# Side-chain replacements in a minibinder against a Nostoc low-complexity protein

The target is a low-complexity protein from an unclassified Nostoc, and the sequence here may be one domain of it. The site is a stretch of loops near its C-terminus.

Target sequence: MEITTEQLLTKYVAGERNFAGIDLKRATDTAGIELLKGANLRGINLRGANLHSADLKGVDLSRAELTGANLCSADLRGANLSEAILVGANLRSASLGSANLTCACLESANLIPI

Starting minibinder, 66 residues: MSSKERFKRLSEEVIEKEGFDEEKFDEEDIKKFEELMSEIMDKNKMSDEQIKKLIKDNFESYLENQ

Here is the predicted structure of the unmutated complex.
Amino acid sequence: MEITTEQLLTKYVAGERNFAGIDLKRATDTAGIELLKGANLRGINLRGANLHSADLKGVDLSRAELTGANLCSADLRGANLSEAILVGANLRSASLGSANLTCACLESANLIPI
Amino acid sequence: MSSKERFKRLSEEVIEKEGFDEEKFDEEDIKKFEELMSEIMDKNKMSDEQIKKLIKDNFESYLENQ
């Protein structure tokens, strides 16, 4: 299911937590990008979600379920991924400068290009 | 010791222990892996054992996809 960043934030604020398997449509305008910058997505379920090239700078993804998520080329600089479940997540070419990965589960995460 | 030097040391330990064939690794791919690991390993206080397991798992997956 393809959704926009605005739809994701609106649903999350309304209490929705299950976004497993979504395809996050890449925002191309500044308003969409700024909506996610620093956003609170704590505990969100993004299992198997396609987040390829997403701009997630400063986003709070603490305790997020990201098992098998595609984060290839995503910008996660300054993101909070503490206690996130990243088992088997694709992090190839992701930017993780200053990201908080304390107690995150990185088993089988893909960090080397294939 | 810098993060890159620490990563290099731990990678060499994994390669030697597991018997990985270094000639099958593309230099550019390993450089990108090193850069990503260097961004996170010291800042998140990862232990040598955590880092080596991640290295081992990634080398195994990389070589299986050749």

Helices 2 and 3 of the binder, and the loop between them, face the site. All replacements are in the binder, and every residue numbered above 90 belongs to the target. The structures and all effects on binding come from computation, not experiment. Each round starts from the incumbent, the best design so far.

## Round 1: K to E at position 43, N to S at position 65

K43, in helix 2, grazes target S98, while N65, in helix 3, rests on I114. This variant may well bind more tightly than the starting design, by prediction, and becomes the incumbent.

E43 hydrogen-bonds to the S98 backbone, and S65 stays on I114. Elsewhere, binder N44 gains a bond to the A99 backbone and L54 reaches L106. The added contacts plausibly help, but neither replacement can be credited alone.

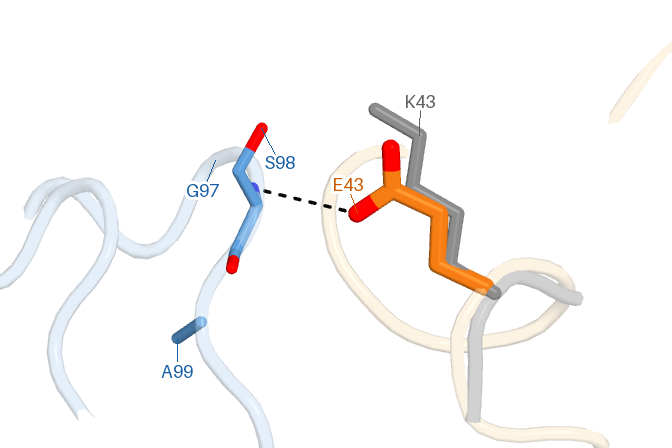
K to E at position 43 near target G97, S98 and A99, with the old side chain gray, the new one orange and target residues blue. Only one of the repeated predictions is pictured each time, with dashes for its possible hydrogen bonds; only those that persist from model to model count as bonds in the text.

## Round 2: F to L at position 33, L to Y at position 36

Both residues sit in helix 2, F33 against target L111 and I112, and L36 against L96 and L111. Relative to the incumbent, the pair is predicted to be highly detrimental to binding, and it is dropped.

No reliable bound structure emerges. Shrinking one nonpolar side chain while enlarging its neighbor may spoil the fit around L111.

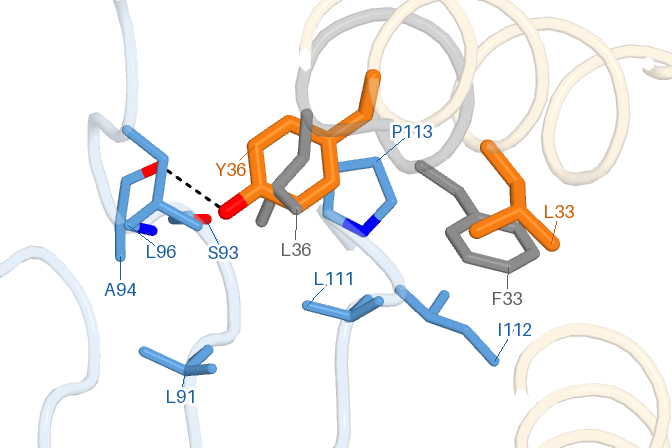
F to L at position 33 and L to Y at position 36, near target L96, L111 and I112.

## Round 3: D to H at position 57

D57, in helix 3, makes no lasting contact with the target. The variant's modelled grip tightens greatly, and it becomes the incumbent.

H57 lies against target S108 and hydrogen-bonds to its backbone and to N110. Binder L54 gains contact with A109, while N44 loses its bond to A99. The imidazole ring can donate a hydrogen bond and offers a flat packing surface, which probably suits this polar spot better than a short carboxylate.

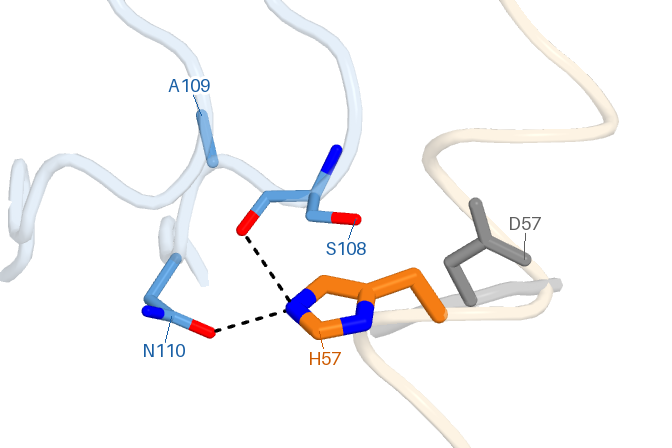
D to H at position 57, with target S108, A109 and N110.

## Round 4: N to A at position 58

N58, in helix 3, hydrogen-bonds to the backbone of target A109, L111 and I112, and leans on I112. Taken alone, the alanine variant is expected to bind far less tightly than the incumbent, so N58 stays.

The binder can no longer be placed with confidence. A methyl group cannot stand in for the amide's hydrogen bonds, which likely anchor helix 3.

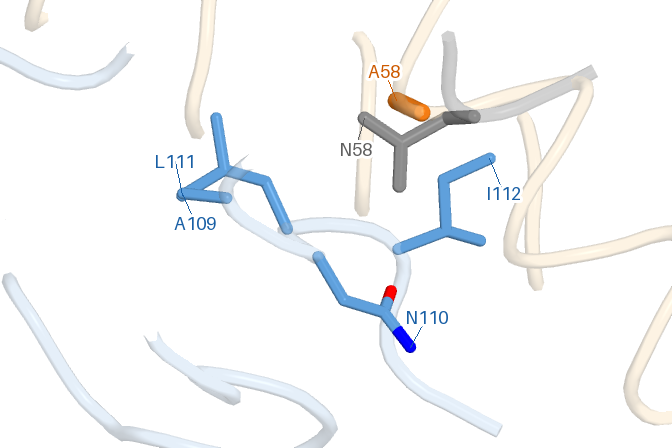
N to A at position 58, with target A109 through I112.

## Round 5: I to W at position 40, H to W at position 57

I40, in helix 2, touches target L96 and L101, and H57 engages S108 and N110. The double replacement is computed to harm binding severely, and the incumbent stands.

The bound arrangement is uncertain. Either indole could crowd the interface, and the histidine's bonds may be missed, but these effects cannot be separated.

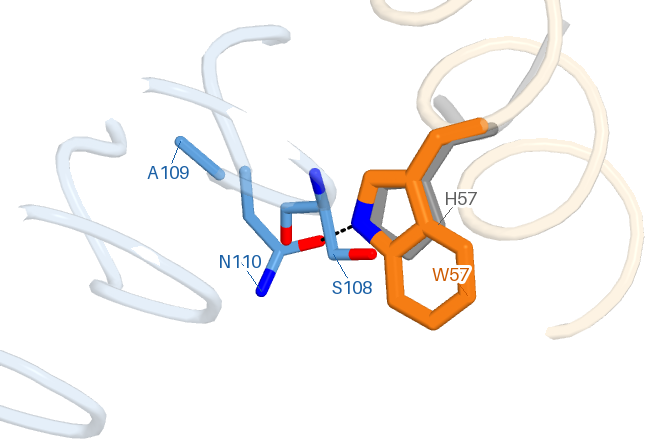
H to W at position 57, beside target S108, A109 and N110.

## Round 6: L to K at position 54

L54, in helix 3, sits against target A109 and L111. The predicted grip loosens sharply, and leucine is retained.

There is no dependable model of this complex. A likely cause is the cost of burying a charge against nonpolar side chains.

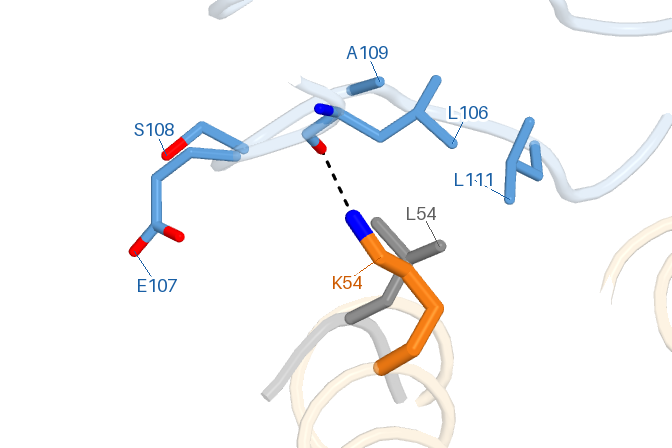
L to K at position 54, near target L106, A109 and L111.

## Round 7: E to L at position 39, E to D at position 43

In the incumbent's helix 2, E39 hydrogen-bonds to the backbone of target L96, and E43 now only brushes S98. By prediction, this variant may well bind less tightly, and it is set aside.

L39 contacts L96 and L101, while D43 touches L101 and bonds to its backbone. Binder I40 shifts from L101 to L106 and L111, and N44 gives up packing against L101 but bonds to the C103 backbone. The lost E39 bond or the rearrangement around L101 may outweigh the gains.

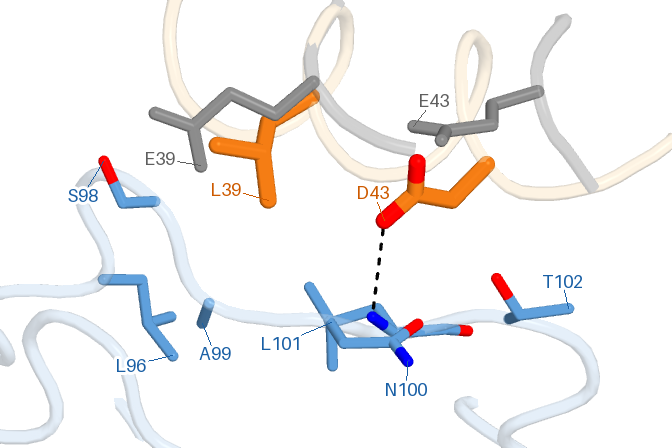
E to L at position 39 and E to D at position 43 near target L96, S98 and L101, with the old binder laid onto the new pose.

## Round 8: N to L at position 44

N44, in the binder's loop, bonds to the backbone of target L101 and T102 and rests against L101. The replacement is predicted to be roughly neutral for binding and is not carried forward.

L44 only skims L101, C103, A104 and L106. Binder M37 and I40 pick up L111, and L54 picks up S108, perhaps offsetting the lost bonds.

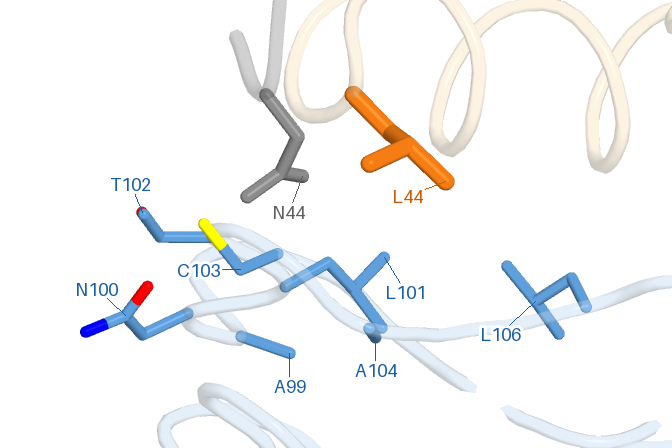
N to L at position 44, with target L101 through A104 and L106.

## Round 9: L to A at position 36

L36 contacts target L96 and L111. The computed grip neither tightens nor loosens appreciably, and the incumbent is unchanged.

A36 keeps just a faint contact with L111, suggesting that the leucine's packing contributes little.

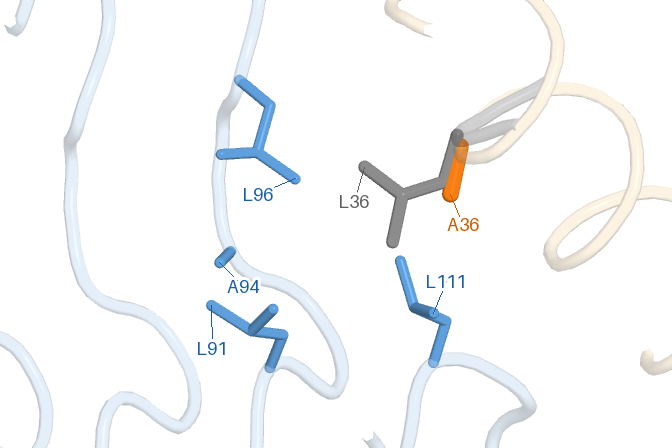
L to A at position 36, near target L91, A94, L96 and L111.

## Round 10: F to Y at position 33

The F33 ring lies on target L111 and I112. Taken alone, the tyrosine variant is expected to bind much less tightly than the incumbent, and it is discarded.

Y33 touches the same two residues, and binder M37 and I40 even gain L111, so the contacts do not explain the loss. One possibility is that the hydroxyl is poorly accommodated in nonpolar surroundings.

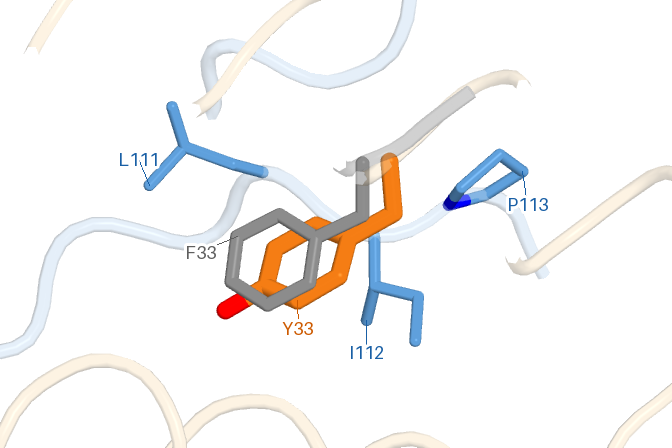
F to Y at position 33, with target L111, I112 and P113.

## Round 11: L to I at position 36, N to A at position 58

L36 meets target L96 and L111, while N58 bonds to the backbone of A109, L111 and I112. Together the replacements are predicted to be strongly detrimental to binding, and neither is kept.

No trustworthy placement is found. Alanine at 58 has this effect by itself in round 4, so little can be inferred about the isoleucine.

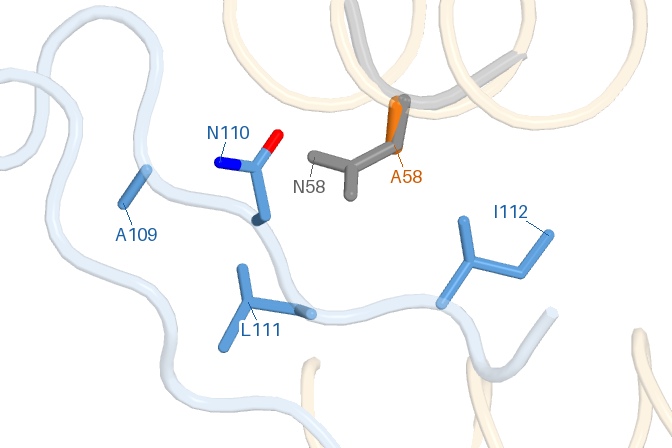
N to A at position 58 near target A109 through I112, with the variant laid onto the earlier design's pose.

## Round 12: E to G at position 43

E43, at the end of helix 2, makes only glancing contact with target S98. The modelled grip tightens markedly, and this variant becomes the incumbent.

G43 forms backbone-to-backbone hydrogen bonds with L101 and T102. Binder M37 gains L111, and E39 settles against L96 and G97. With no side chain and more torsional freedom, glycine probably lets the two main chains approach closely enough to pair.

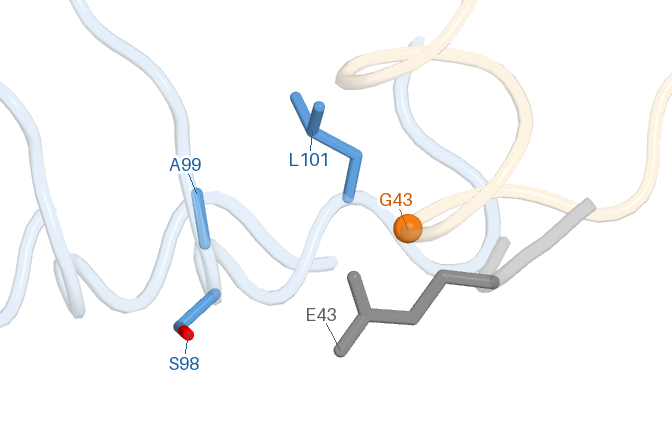
E to G at position 43, near target S98, A99 and L101.

## Round 13: Y to W at position 62

Y62, in helix 3, rests on target I112. Taken alone, the tryptophan variant may well bind less tightly than the incumbent, according to the prediction, so tyrosine stays.

W62 keeps I112 and adds a hydrogen bond to the P113 backbone. These contacts leave the decline unexplained, though the larger ring may fit awkwardly.

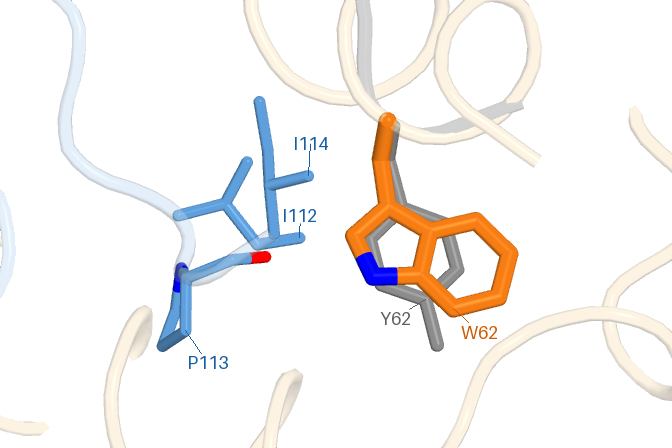
Y to W at position 62, with target I112, P113 and I114.

## Round 14: N to Q at position 58, Y to Q at position 62

N58 bonds to the target backbone and lies against L111 and I112, and Y62 also touches I112. The pair is computed to be very damaging to binding and is dropped.

The complex cannot be modelled reliably. Glutamine's extra methylene may push the amide at 58 out of register, although a contribution from position 62 cannot be excluded.

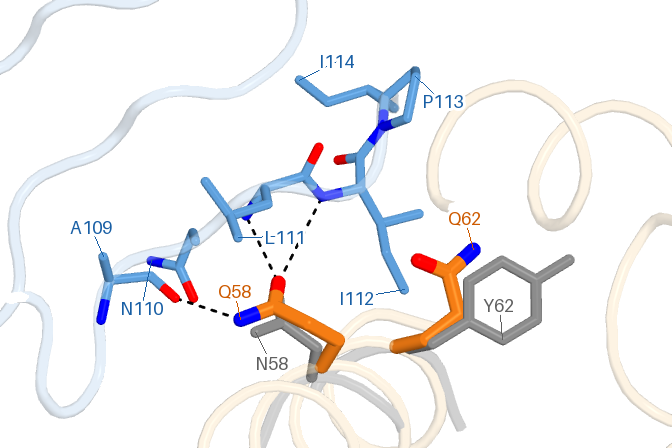
N to Q at position 58 and Y to Q at position 62, along target A109 through I114.

## Round 15: I to L at position 40, N to K at position 44

I40 contacts target L96, L101 and L111. N44 touches L101 and bonds to the backbone of L101 and A104. The predicted grip is about the same, and the incumbent remains.

L40 meets L106 and L111, while K44 lies along L101 and L106 and keeps a bond to the A104 backbone. The exchanged contacts appear to balance.

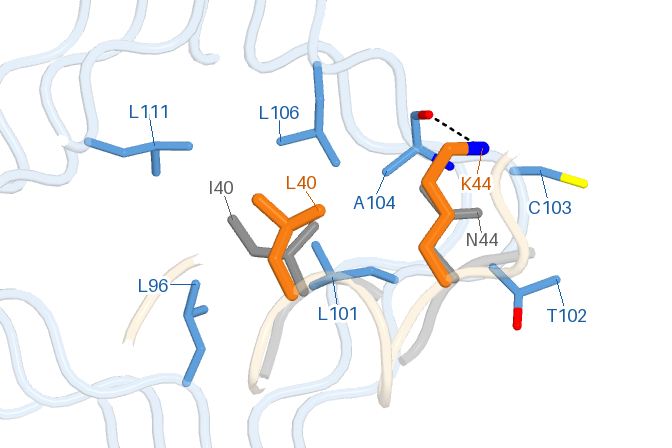
I to L at position 40 and N to K at position 44, near target L96, L101, A104, L106 and L111.

## Round 16: Y to N at position 62

The target partner of Y62 is I112. Relative to the incumbent, asparagine is expected to be about neutral for binding, and it is not adopted.

N62 still touches I112 and bonds to the P113 backbone. An aromatic ring therefore seems dispensable here.

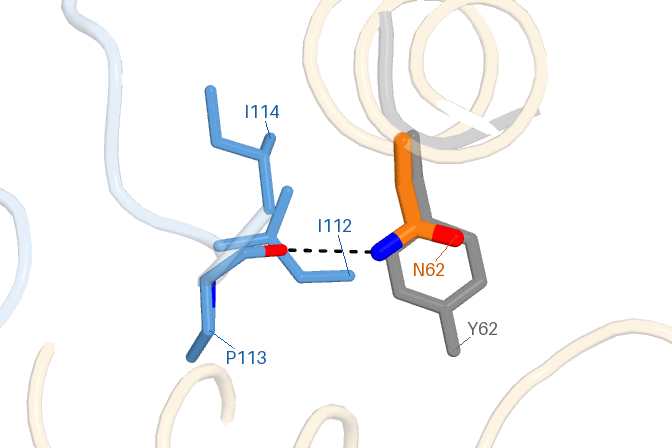
Y to N at position 62, beside target I112, P113 and I114.

## The resulting design

The best design is the incumbent from round 12. It carries K to G at position 43 (by way of E), D to H at position 57 and N to S at position 65. Its interface is modelled with confidence, and it is predicted to bind far better than the start.

Final sequence: MSSKERFKRLSEEVIEKEGFDEEKFDEEDIKKFEELMSEIMDGNKMSDEQIKKLIKHNFESYLESQ

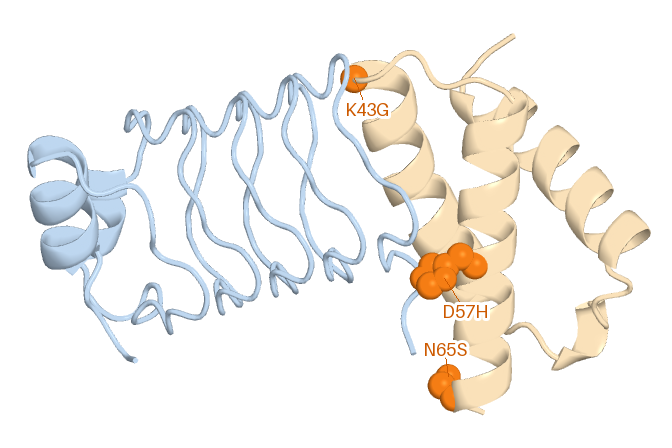
The whole final complex, with the target pale blue, the binder pale orange and side chains that differ from the start as orange spheres.

## What this target wants from a binder

The predictions favor hydrogen bonds to the backbone of the target's loops, arranged around nonpolar packing on L111 and I112. On the binder, that means glycine at 43 to pair with L101 and T102, histidine at 57 for S108 and N110, and asparagine at 58 for A109, L111 and I112. Phenylalanine at 33 and leucine at 54 supply the key packing. An aliphatic residue at 40 and glutamate at 39 also look worth keeping, though that evidence comes only from paired replacements.

Other binder positions are more forgiving: alanine at 36, leucine at 44 and asparagine at 62 each leave predicted binding about level. The predictions disfavor tyrosine at 33, lysine at 54, alanine at 58 and, less severely, tryptophan at 62. They also strongly disfavor three pairs: leucine at 33 with tyrosine at 36, tryptophans at 40 and 57, and glutamines at 58 and 62. Extra bulk or extra contacts alone do not ensure tighter predicted binding.